Engineer: A helical phenylalanine sits at the center of this site on BamE, an outer membrane protein assembly factor from Alphaproteobacteria. The binder is a nanobody, numbered sequentially rather than by an antibody scheme.

Target: MRHALIITAAAMALAACATSEGYRQQTEQFLGAHADTLIVEFGSPMSRDRLSDGSEVWTYQSRERRFQPGGYRSVPRERRITYRDSEGRRRERTEQYTDTVYEPPREWTVECETRFILSPDRRVTDFRFQGEGCVAPEIY

Starting binder: QLQLVESGGGLVQAGGSMRLSCAASRNIKYNEVGWHRQAPGKQRELVAKIYLTSTDYADSVKGRFTISRDNTKNTVYLQMNSLKVEDTAVYYCAAKNFITSKEYWGQGTQVTVSS

A model of the two together, with the target as the first chain:
């Protein structure tokens, strides 16, 4: 419906971040799916392993470059201040202040490995994933 | 495998509107879909993308362009309003799979904005 398009645009303003829980939610939608669905959606896996009970493990991997622009960030800090009171005695107090730290731009590669467990009749029964790249928006 | 076909491009006067369509050969529910553009002599740039309920736009098009999808038609749209001459480019539809990060690209559609 066209009304959902307007709501979708407003929801984008709330900035649903990509998280590992989002990846799990998206991936769990394939539980019970036939292996053909994985081929159609994701193509051939990088590897297929057969387990002793006739089940299979299909492994998928991804690599992506990430970029974070540089900038300045405010950091709360504490320092000890030494002073002399009206009687000349040395005293200390802790003072809170804000420091400004420059963060240079960064570029790095993230990876994600996803393994689907398939029953002997080739239906997805379980999955595992690992890696910094295993993130997706959470289903709301 | 996944094929993407863009349509809706053409010639339009500055200030006008145009709607691009990206038809997928199969369900794209599990794909991040985006519109990219490449103007002559420039690098290809992301214009807008949509993934589930999340959308994102390049600063140069915010407020003028709207990306949307119709999963029953396996189609993603780019509504372009208040077009400027600098919006002239070949517009490409691309889909990316969240499991493999593999990208699929259409062949592009020309958009020409005349003053």
């Amino acid at each position: 419906m066209r009304h959902a398009l307007i709501i979708t645009a407003a929801a984008m303003a709330l900035a649903a971040c990509a998280t590992s829980e989002g990846y799990r939610q998206q991936t769990e939608q394939f539980l019970g799916a036939h292996a053909d669905t994985l081929i159609v959606e994701f193509g051939s896996p990088m590897s297929r392993d057969r387990l002793s009970d006739g089940s299979e493990v299909w492994t998928y991997q991804s690599r992506e470059r990430r970029f974070q622009p540089g900038g300045y960030r405010s950091v709360p800090r504490e320092r000890r201040i030494t002073y002399r009171d009206s009687e000349g005695r040395r005293r200390e107090r802790t003072e809170q202040y804000t420091d400004t730290v420059y963060e240079p731009p960064r570029e790095w590669t993230v990876e994600c490995e996803t393994r689907f467990i398939l029953s002997p009749d080739r239906r997805v029964t379980d999955f595992r994933f690992q890696g910094e790249g295993c993130v997706a928006p959470e289903i709301y | 495998q996944l094929q993407l076909v863009e349509s809706g491009g053409g010639l339009v006067q500055a200030g006008g509107s145009m709607r691009l369509s990206c038809a997928a050969s199969r369900n794209i529910k599990y794909n991040e879909v985006g519109w990219h553009r490449q103007a002559p002599g420039k690098q290809r740039e992301l214009v807008a993308k949509i993934y589930l309920t999340s959308t994102d736009y390049a600063d140069s098009v915010k407020g003028r362009f709207t990306i949307s999808r119709d999963n029953t038609k396996n189609t993603v749209y780019l509504q372009m309003n208040s077009l400027k001459v600098e919006d002239t480019a070949v517009y490409y539809c691309a889909a990316k799979n969240f499991i493999t990060s593999k990208e699929y690209w259409g062949q592009g559609t020309q958009v020409t904005v005349s003053s």

How do they meet?

Analyst: All structures and outcomes here are computed predictions, not assay results. That residue is target Phe42, contacted by Asn97, Phe98, Ile99 and Thr100 of the binder's CDR3 loop. Binder Arg26 and Lys96 form salt bridges with target Glu41 and Glu64, respectively.

Engineer: Each candidate mutates the incumbent, the best binder so far. Is the candidate with asparagine 97 to leucine predicted to bind less well?

Analyst: Yes, predicted binding is weaker, so the starting design stays. Binder Asn97 hydrogen-bonds to the backbone of target Glu41 while resting against Phe42. Leucine's side chain cannot make that bond, which may explain why the candidate has no reliable placement.

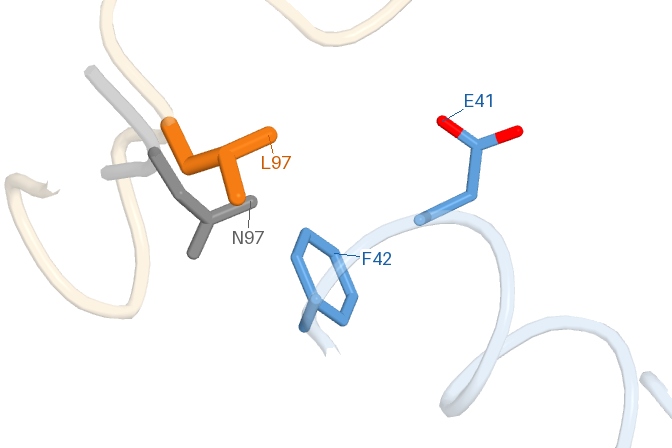
Asparagine 97 to leucine near target Glu41 and Phe42, with the old side chain gray, the new one orange and target residues blue. Only one of the repeated predictions is pictured each time, with dashes for its possible hydrogen bonds; the description keeps to bonds found in a majority of the models.

Engineer: True or false: threonine 55 to valine, with asparagine 97 to leucine, changes predicted binding very little.

Analyst: False; it deteriorates in the model. Binder Thr55, in CDR2, has no steady contact to lose, and the complex is again uncertain. Valine apparently does not compensate for losing the amide at 97.

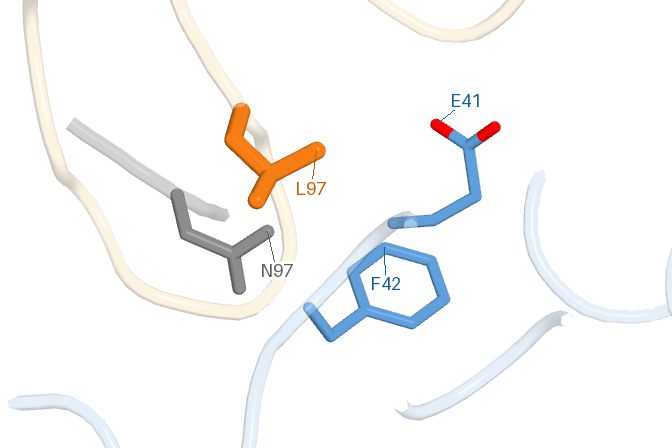
Asparagine 97 to leucine beside target Glu41 and Phe42.

Engineer: Briefly, what is the expected effect of tyrosine 30 to tryptophan with phenylalanine 98 to aspartate?

Analyst: They are expected to diminish binding greatly. Binder Tyr30, in CDR1, lies against target Phe30 and Glu41, while binder Phe98 nestles among target Tyr23, Gln26, Phe30 and Phe42. No convincing arrangement remains. A charge among those rings is probably costly, since aspartate would have to shed its water, though tryptophan's bulk may contribute.

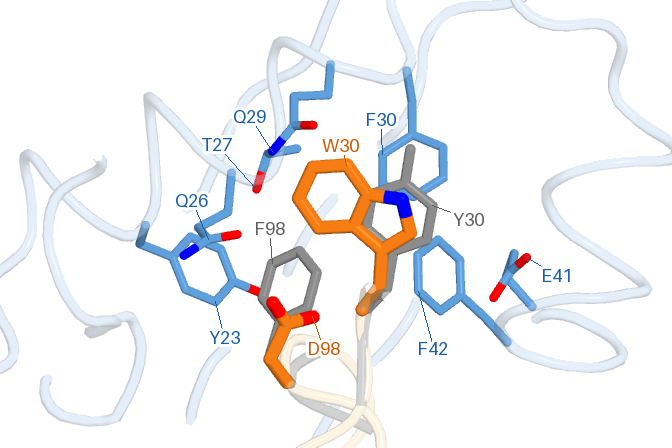
Tyrosine 30 to tryptophan and phenylalanine 98 to aspartate, overlaid on the earlier pose near target Tyr23, Phe30 and Phe42.

Engineer: In what direction, if any, would lysine 29 to glutamine with isoleucine 99 to tryptophan move binding?

Analyst: Sharply downward, by prediction. Binder Lys29 only grazes target Gln29, whereas binder Ile99 fits among target Tyr23, Phe42, Tyr60 and Thr114. The candidate cannot be placed with confidence. Tryptophan may be too large for that pocket, but neither mutation is tested alone.

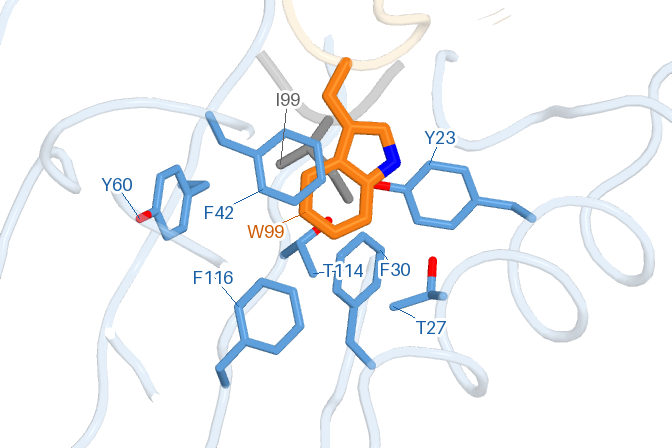
Isoleucine 99 to tryptophan among target Tyr23, Phe42, Tyr60 and Thr114.

Engineer: True or false: tyrosine 51 to valine with asparagine 97 to leucine would boost affinity.

Analyst: False; predicted affinity goes down. Binder Tyr51, in CDR2, leans on target loop residues Ala136 and Pro137, and the candidate's contacts are uncertain. Leucine 97 is already unfavorable alone, so this says little about valine.

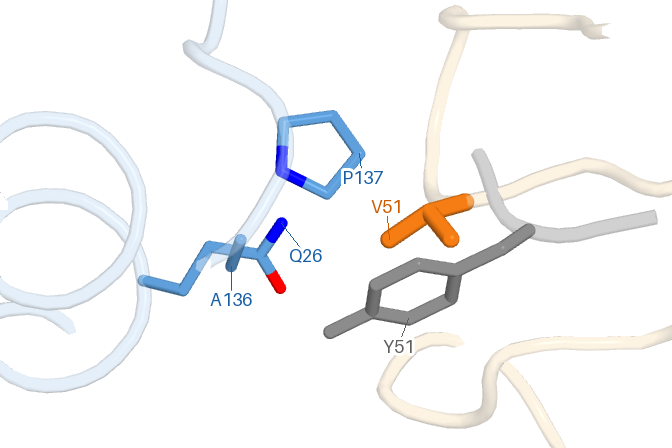
Tyrosine 51 to valine near target Gln26, Ala136 and Pro137.

Engineer: Does tyrosine 30 to alanine with serine 101 to isoleucine make a weaker or stronger partner?

Analyst: Much weaker, the prediction suggests, with no dependable placement. Alanine removes the ring lying on target Phe30 and Glu41. Isoleucine adds nonpolar bulk where binder Ser101 skims the polar target residues Ser62, Arg63 and Glu64. Either could hurt.

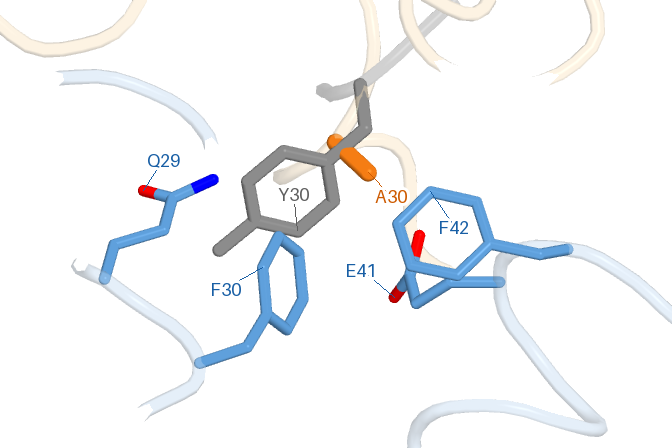
Tyrosine 30 to alanine near target Gln29, Phe30 and Glu41.

Engineer: Does the candidate with tyrosine 51 to phenylalanine and threonine 55 to phenylalanine bind less well than the incumbent?

Analyst: No, it is predicted to bind better and becomes the incumbent. Without its hydroxyl, the binder's ring at 51 keeps target Pro137 and trades Ala136 for Gln26. Binder Phe55 reaches target Ala13, where threonine has no stable partner. Both changes make CDR2 more hydrophobic, and either could supply the gain.

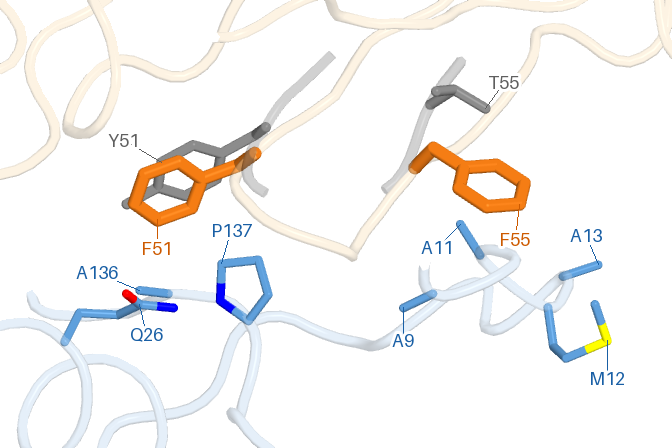
Tyrosine 51 to phenylalanine and threonine 55 to phenylalanine near target Ala13, Gln26 and Pro137.

Engineer: True or false: isoleucine 99 to methionine changes binding very little.

Analyst: False; computed binding improves, and methionine is carried forward. Before the mutation, binder Ile99 touches target Phe42 and Tyr60. Met99 keeps these and adds target Tyr23, Thr27, Thr114 and Phe116. Its longer, flexible, unbranched chain probably fills this largely aromatic pocket more completely.

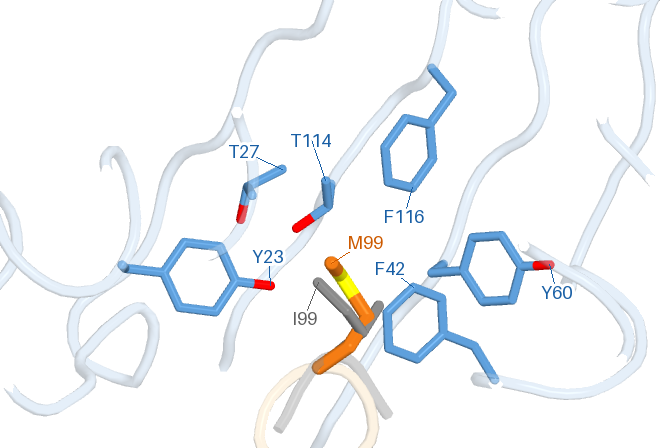
Isoleucine 99 to methionine among target Tyr23, Thr27, Phe42, Tyr60, Thr114 and Phe116.

Engineer: What is the expected effect of lysine 96 to arginine with asparagine 97 to aspartate?

Analyst: They are expected to diminish binding. Arginine keeps the charge but loses the salt bridge, merely brushing target Glu64. Aspartate loses the backbone hydrogen bond and hardly meets target Glu41 or Phe42, perhaps repelled by the glutamate. Packing shifts elsewhere, with binder Tyr30 gaining target Phe42 as binder Thr100 loses it.

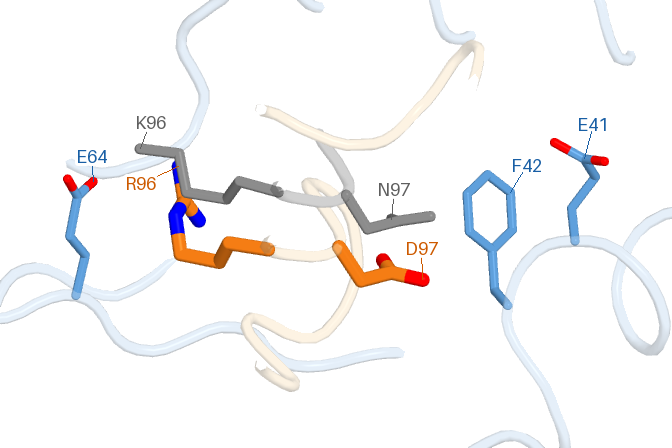
Lysine 96 to arginine and asparagine 97 to aspartate beside target Glu41, Phe42 and Glu64.

Engineer: Which way, if any, would aspartate 56 to threonine with lysine 96 to serine move binding?

Analyst: Far downward in the model, leaving no trustworthy pose. Binder Asp56, in CDR2, has no regular target contact, while serine cannot replace Lys96's salt bridge to target Glu64. The missing charge pair is the likelier cause, though it is not isolated.

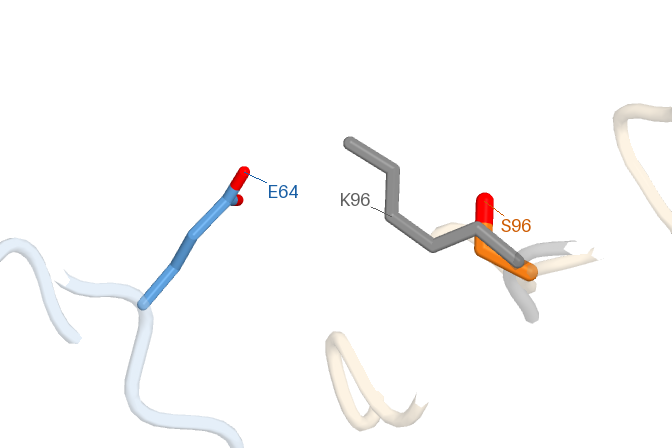
Lysine 96 to serine, overlaid on the earlier pose near target Glu64.

Engineer: True or false: tyrosine 30 to serine with lysine 96 to asparagine would boost affinity.

Analyst: False; predicted affinity falls steeply. The binder gives up both its ring against target Phe30 and Glu41 and its charge opposite target Glu64. Short, neutral side chains presumably replace neither, and the binder's position is unresolved.

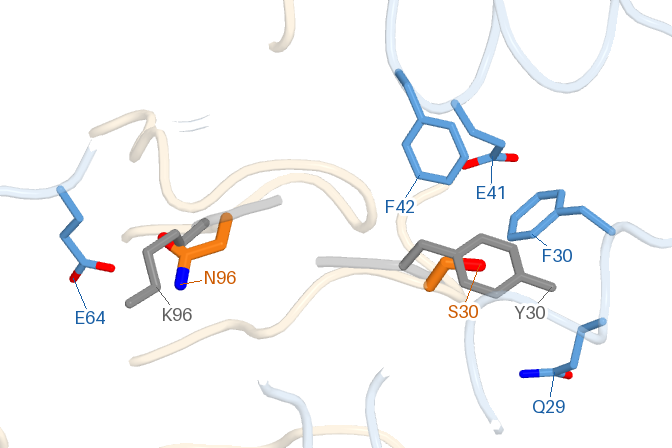
Tyrosine 30 to serine and lysine 96 to asparagine, overlaid on the earlier pose near target Phe30, Glu41 and Glu64.

Engineer: Is the candidate with methionine 99 to isoleucine and serine 101 to alanine a weaker or stronger partner?

Analyst: Apparently neither, as modelled, so the incumbent stays. Isoleucine retains target Tyr23, Phe42 and Tyr60 but loses Thr27, Thr114 and Phe116. Alanine settles against target Glu64, which serine only skims. That may offset the looser fit at 99.

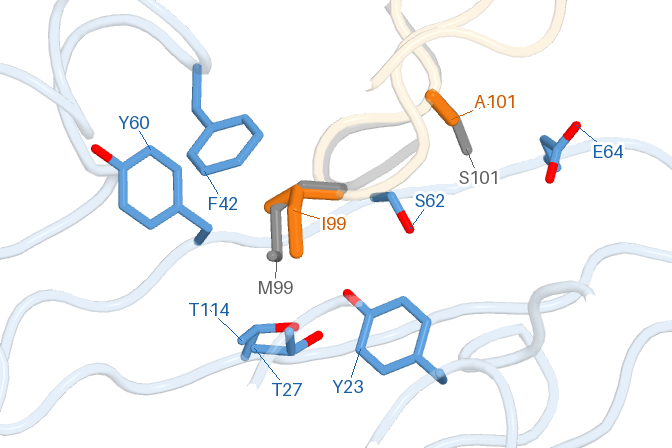
Methionine 99 to isoleucine and serine 101 to alanine near target Tyr23, Phe42, Tyr60 and Glu64.

Engineer: Does the candidate with asparagine 97 to isoleucine and methionine 99 to asparagine bind less well than the incumbent?

Analyst: Yes, far less well by prediction, and no credible complex emerges. Isoleucine's side chain cannot hydrogen-bond to the backbone of target Glu41, and asparagine offers a short polar group to the aromatic pocket that binder Met99 fills. Each position probably receives the chemistry that suits the other, though their shares of the loss are unknown.

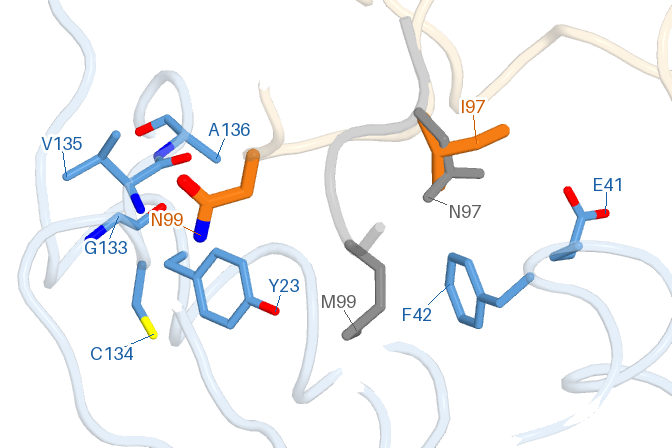
Asparagine 97 to isoleucine and methionine 99 to asparagine, overlaid on the earlier pose near target Tyr23, Glu41 and Phe42.

Engineer: True or false: tyrosine 30 to phenylalanine with leucine 52 to glycine changes binding very little.

Analyst: False; predicted binding improves greatly, and this candidate takes over as incumbent. Binder Phe30 keeps target Phe30 and Glu41 and adds Gln29, which also gains a hydrogen bond from binder Lys29. Glycine gives up only leucine's glancing contact with target Gln26. Removing the hydroxyl may seat CDR1 better, or glycine may let CDR2 relax; their contributions are not separated.

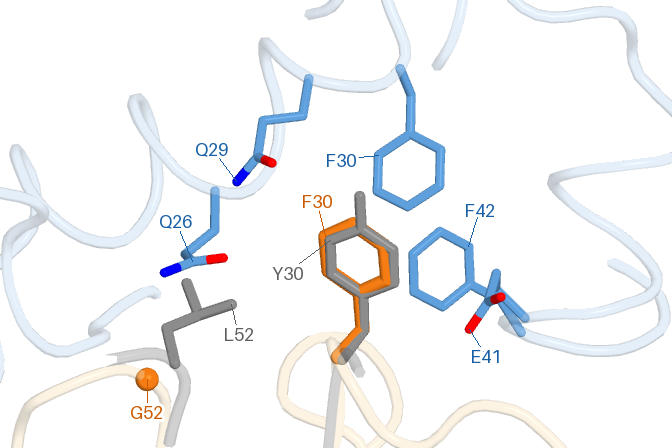
Tyrosine 30 to phenylalanine and leucine 52 to glycine near target Gln26, Gln29, Phe30 and Glu41.

Engineer: What effect is expected from phenylalanine 51 to tyrosine with methionine 99 to isoleucine?

Analyst: They are expected to diminish binding severely. Binder Tyr51 stays on target Pro137 but leaves Gln26, and binder Ile99 falls short of target Thr27 and Phe116. Elsewhere, binder Lys29 loses its hydrogen bond to target Gln29 and binder Ser54 slips off target Pro137, although binder Phe98 gains target Phe30. Together, two modest reversions seem to unsettle all three loops.

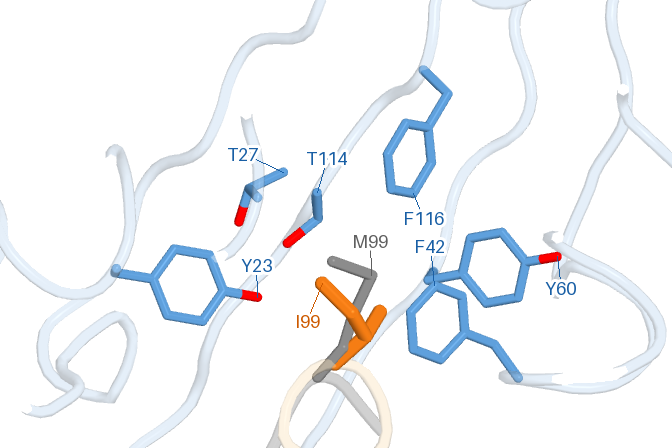
Methionine 99 to isoleucine among target Tyr23, Thr27, Phe42, Tyr60 and Phe116.

Engineer: In what direction, if any, would methionine 99 to glutamate move binding?

Analyst: Steeply downward, as computed, with no well-defined complex. Glutamate is roughly as long as methionine, but brings a negative charge to the pocket lined by target Tyr23, Phe42, Tyr60 and Phe116. None of these offers a countercharge, so burying it is probably expensive.

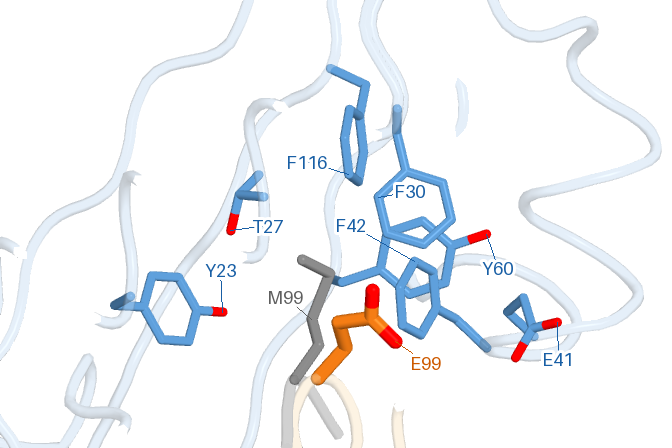
Methionine 99 to glutamate, overlaid on the earlier pose near target Tyr23, Phe42, Tyr60 and Phe116.

Engineer: True or false: phenylalanine 55 to threonine would boost affinity.

Analyst: False; predicted affinity stays about level, and the incumbent keeps Phe55. That ring rests on target Ala13, while threonine just brushes target Met12. The contact seems dispensable, which hints that binder Phe51 supplies the earlier CDR2 gain, though the surrounding sequence now differs.

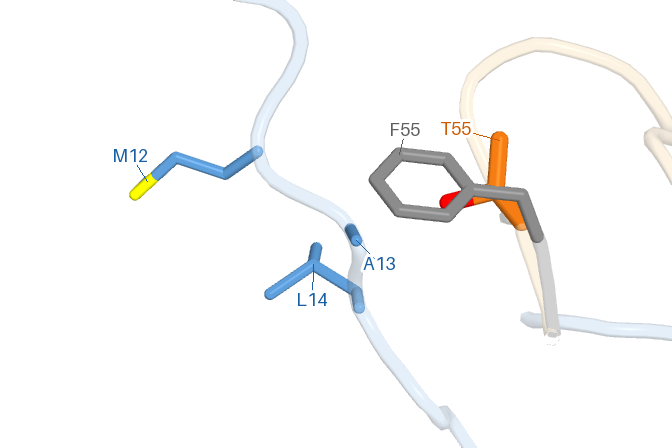
Phenylalanine 55 to threonine beside target Met12, Ala13 and Leu14.

Engineer: Does phenylalanine 30 to tyrosine with phenylalanine 51 to serine make a weaker or stronger partner?

Analyst: Far weaker, it appears from the prediction. Binder Tyr30 keeps the same target neighbors, and binder Ser51 hydrogen-bonds to target Gln26 while still touching Pro137, so the local contacts explain little. Farther away, binder Lys29, Ser54 and Met99 lose target Gln29, Pro137 and Thr27, respectively, while binder Phe98 gains packing. The added hydroxyl, the missing ring or both may shift how the binder sits.

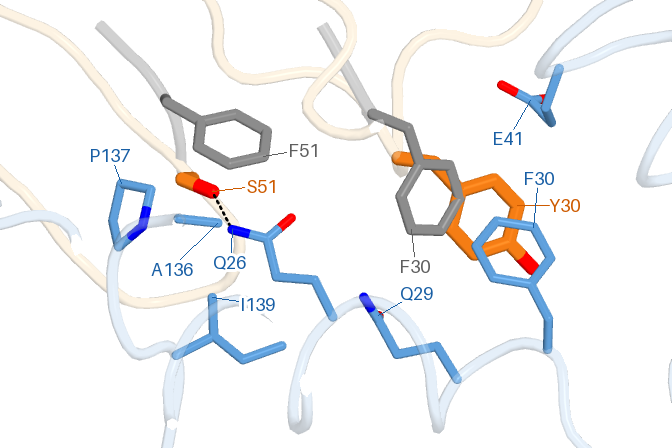
Phenylalanine 30 to tyrosine and phenylalanine 51 to serine near target Gln26, Gln29, Phe30, Glu41 and Pro137.

Engineer: Which design comes out best overall?

Analyst: The incumbent carrying tyrosine 30 to phenylalanine, tyrosine 51 to phenylalanine, leucine 52 to glycine, threonine 55 to phenylalanine and isoleucine 99 to methionine. It is predicted to bind far better than the starting design, with a confidently modelled interface.

Final binder: QLQLVESGGGLVQAGGSMRLSCAASRNIKFNEVGWHRQAPGKQRELVAKIFGTSFDYADSVKGRFTISRDNTKNTVYLQMNSLKVEDTAVYYCAAKNFMTSKEYWGQGTQVTVSS

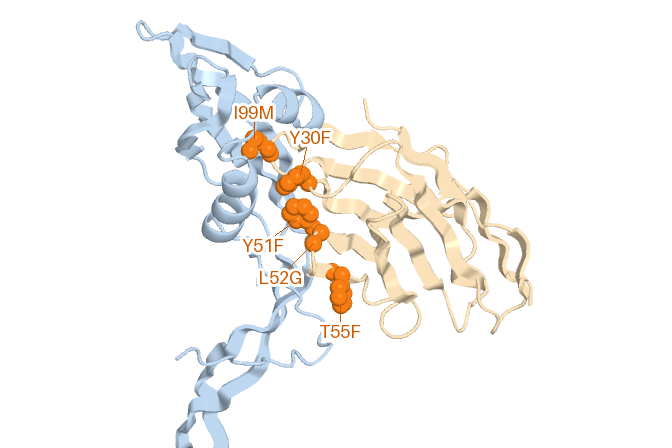
The whole final complex, with the target pale blue, the binder pale orange and the side chains that differ from the start as orange spheres.

Engineer: What does this target want from a binder?

Analyst: The predictions favor a CDR3 that sets nonpolar side chains against target Tyr23 and Phe42: binder Phe98, and a flexible Met99 reaching to target Phe116. Beside them they favor two polar anchors, binder Asn97 on the backbone of target Glu41 and binder Lys96 opposite target Glu64. Binder Arg26 also pairs with target Glu41, though no candidate tests it. On the flanks they favor phenylalanine at binder positions 30 and 51, together with Gly52, while position 55 accepts either phenylalanine or threonine.

They disfavor leucine at 97 and glutamate at 99, each seen alone. Paired mutations, with less certainty, also argue against replacing Lys96, putting aspartate or isoleucine at 97, charging position 98, placing a bulky or polar side chain at 99, or stripping the rings from 30 and 51.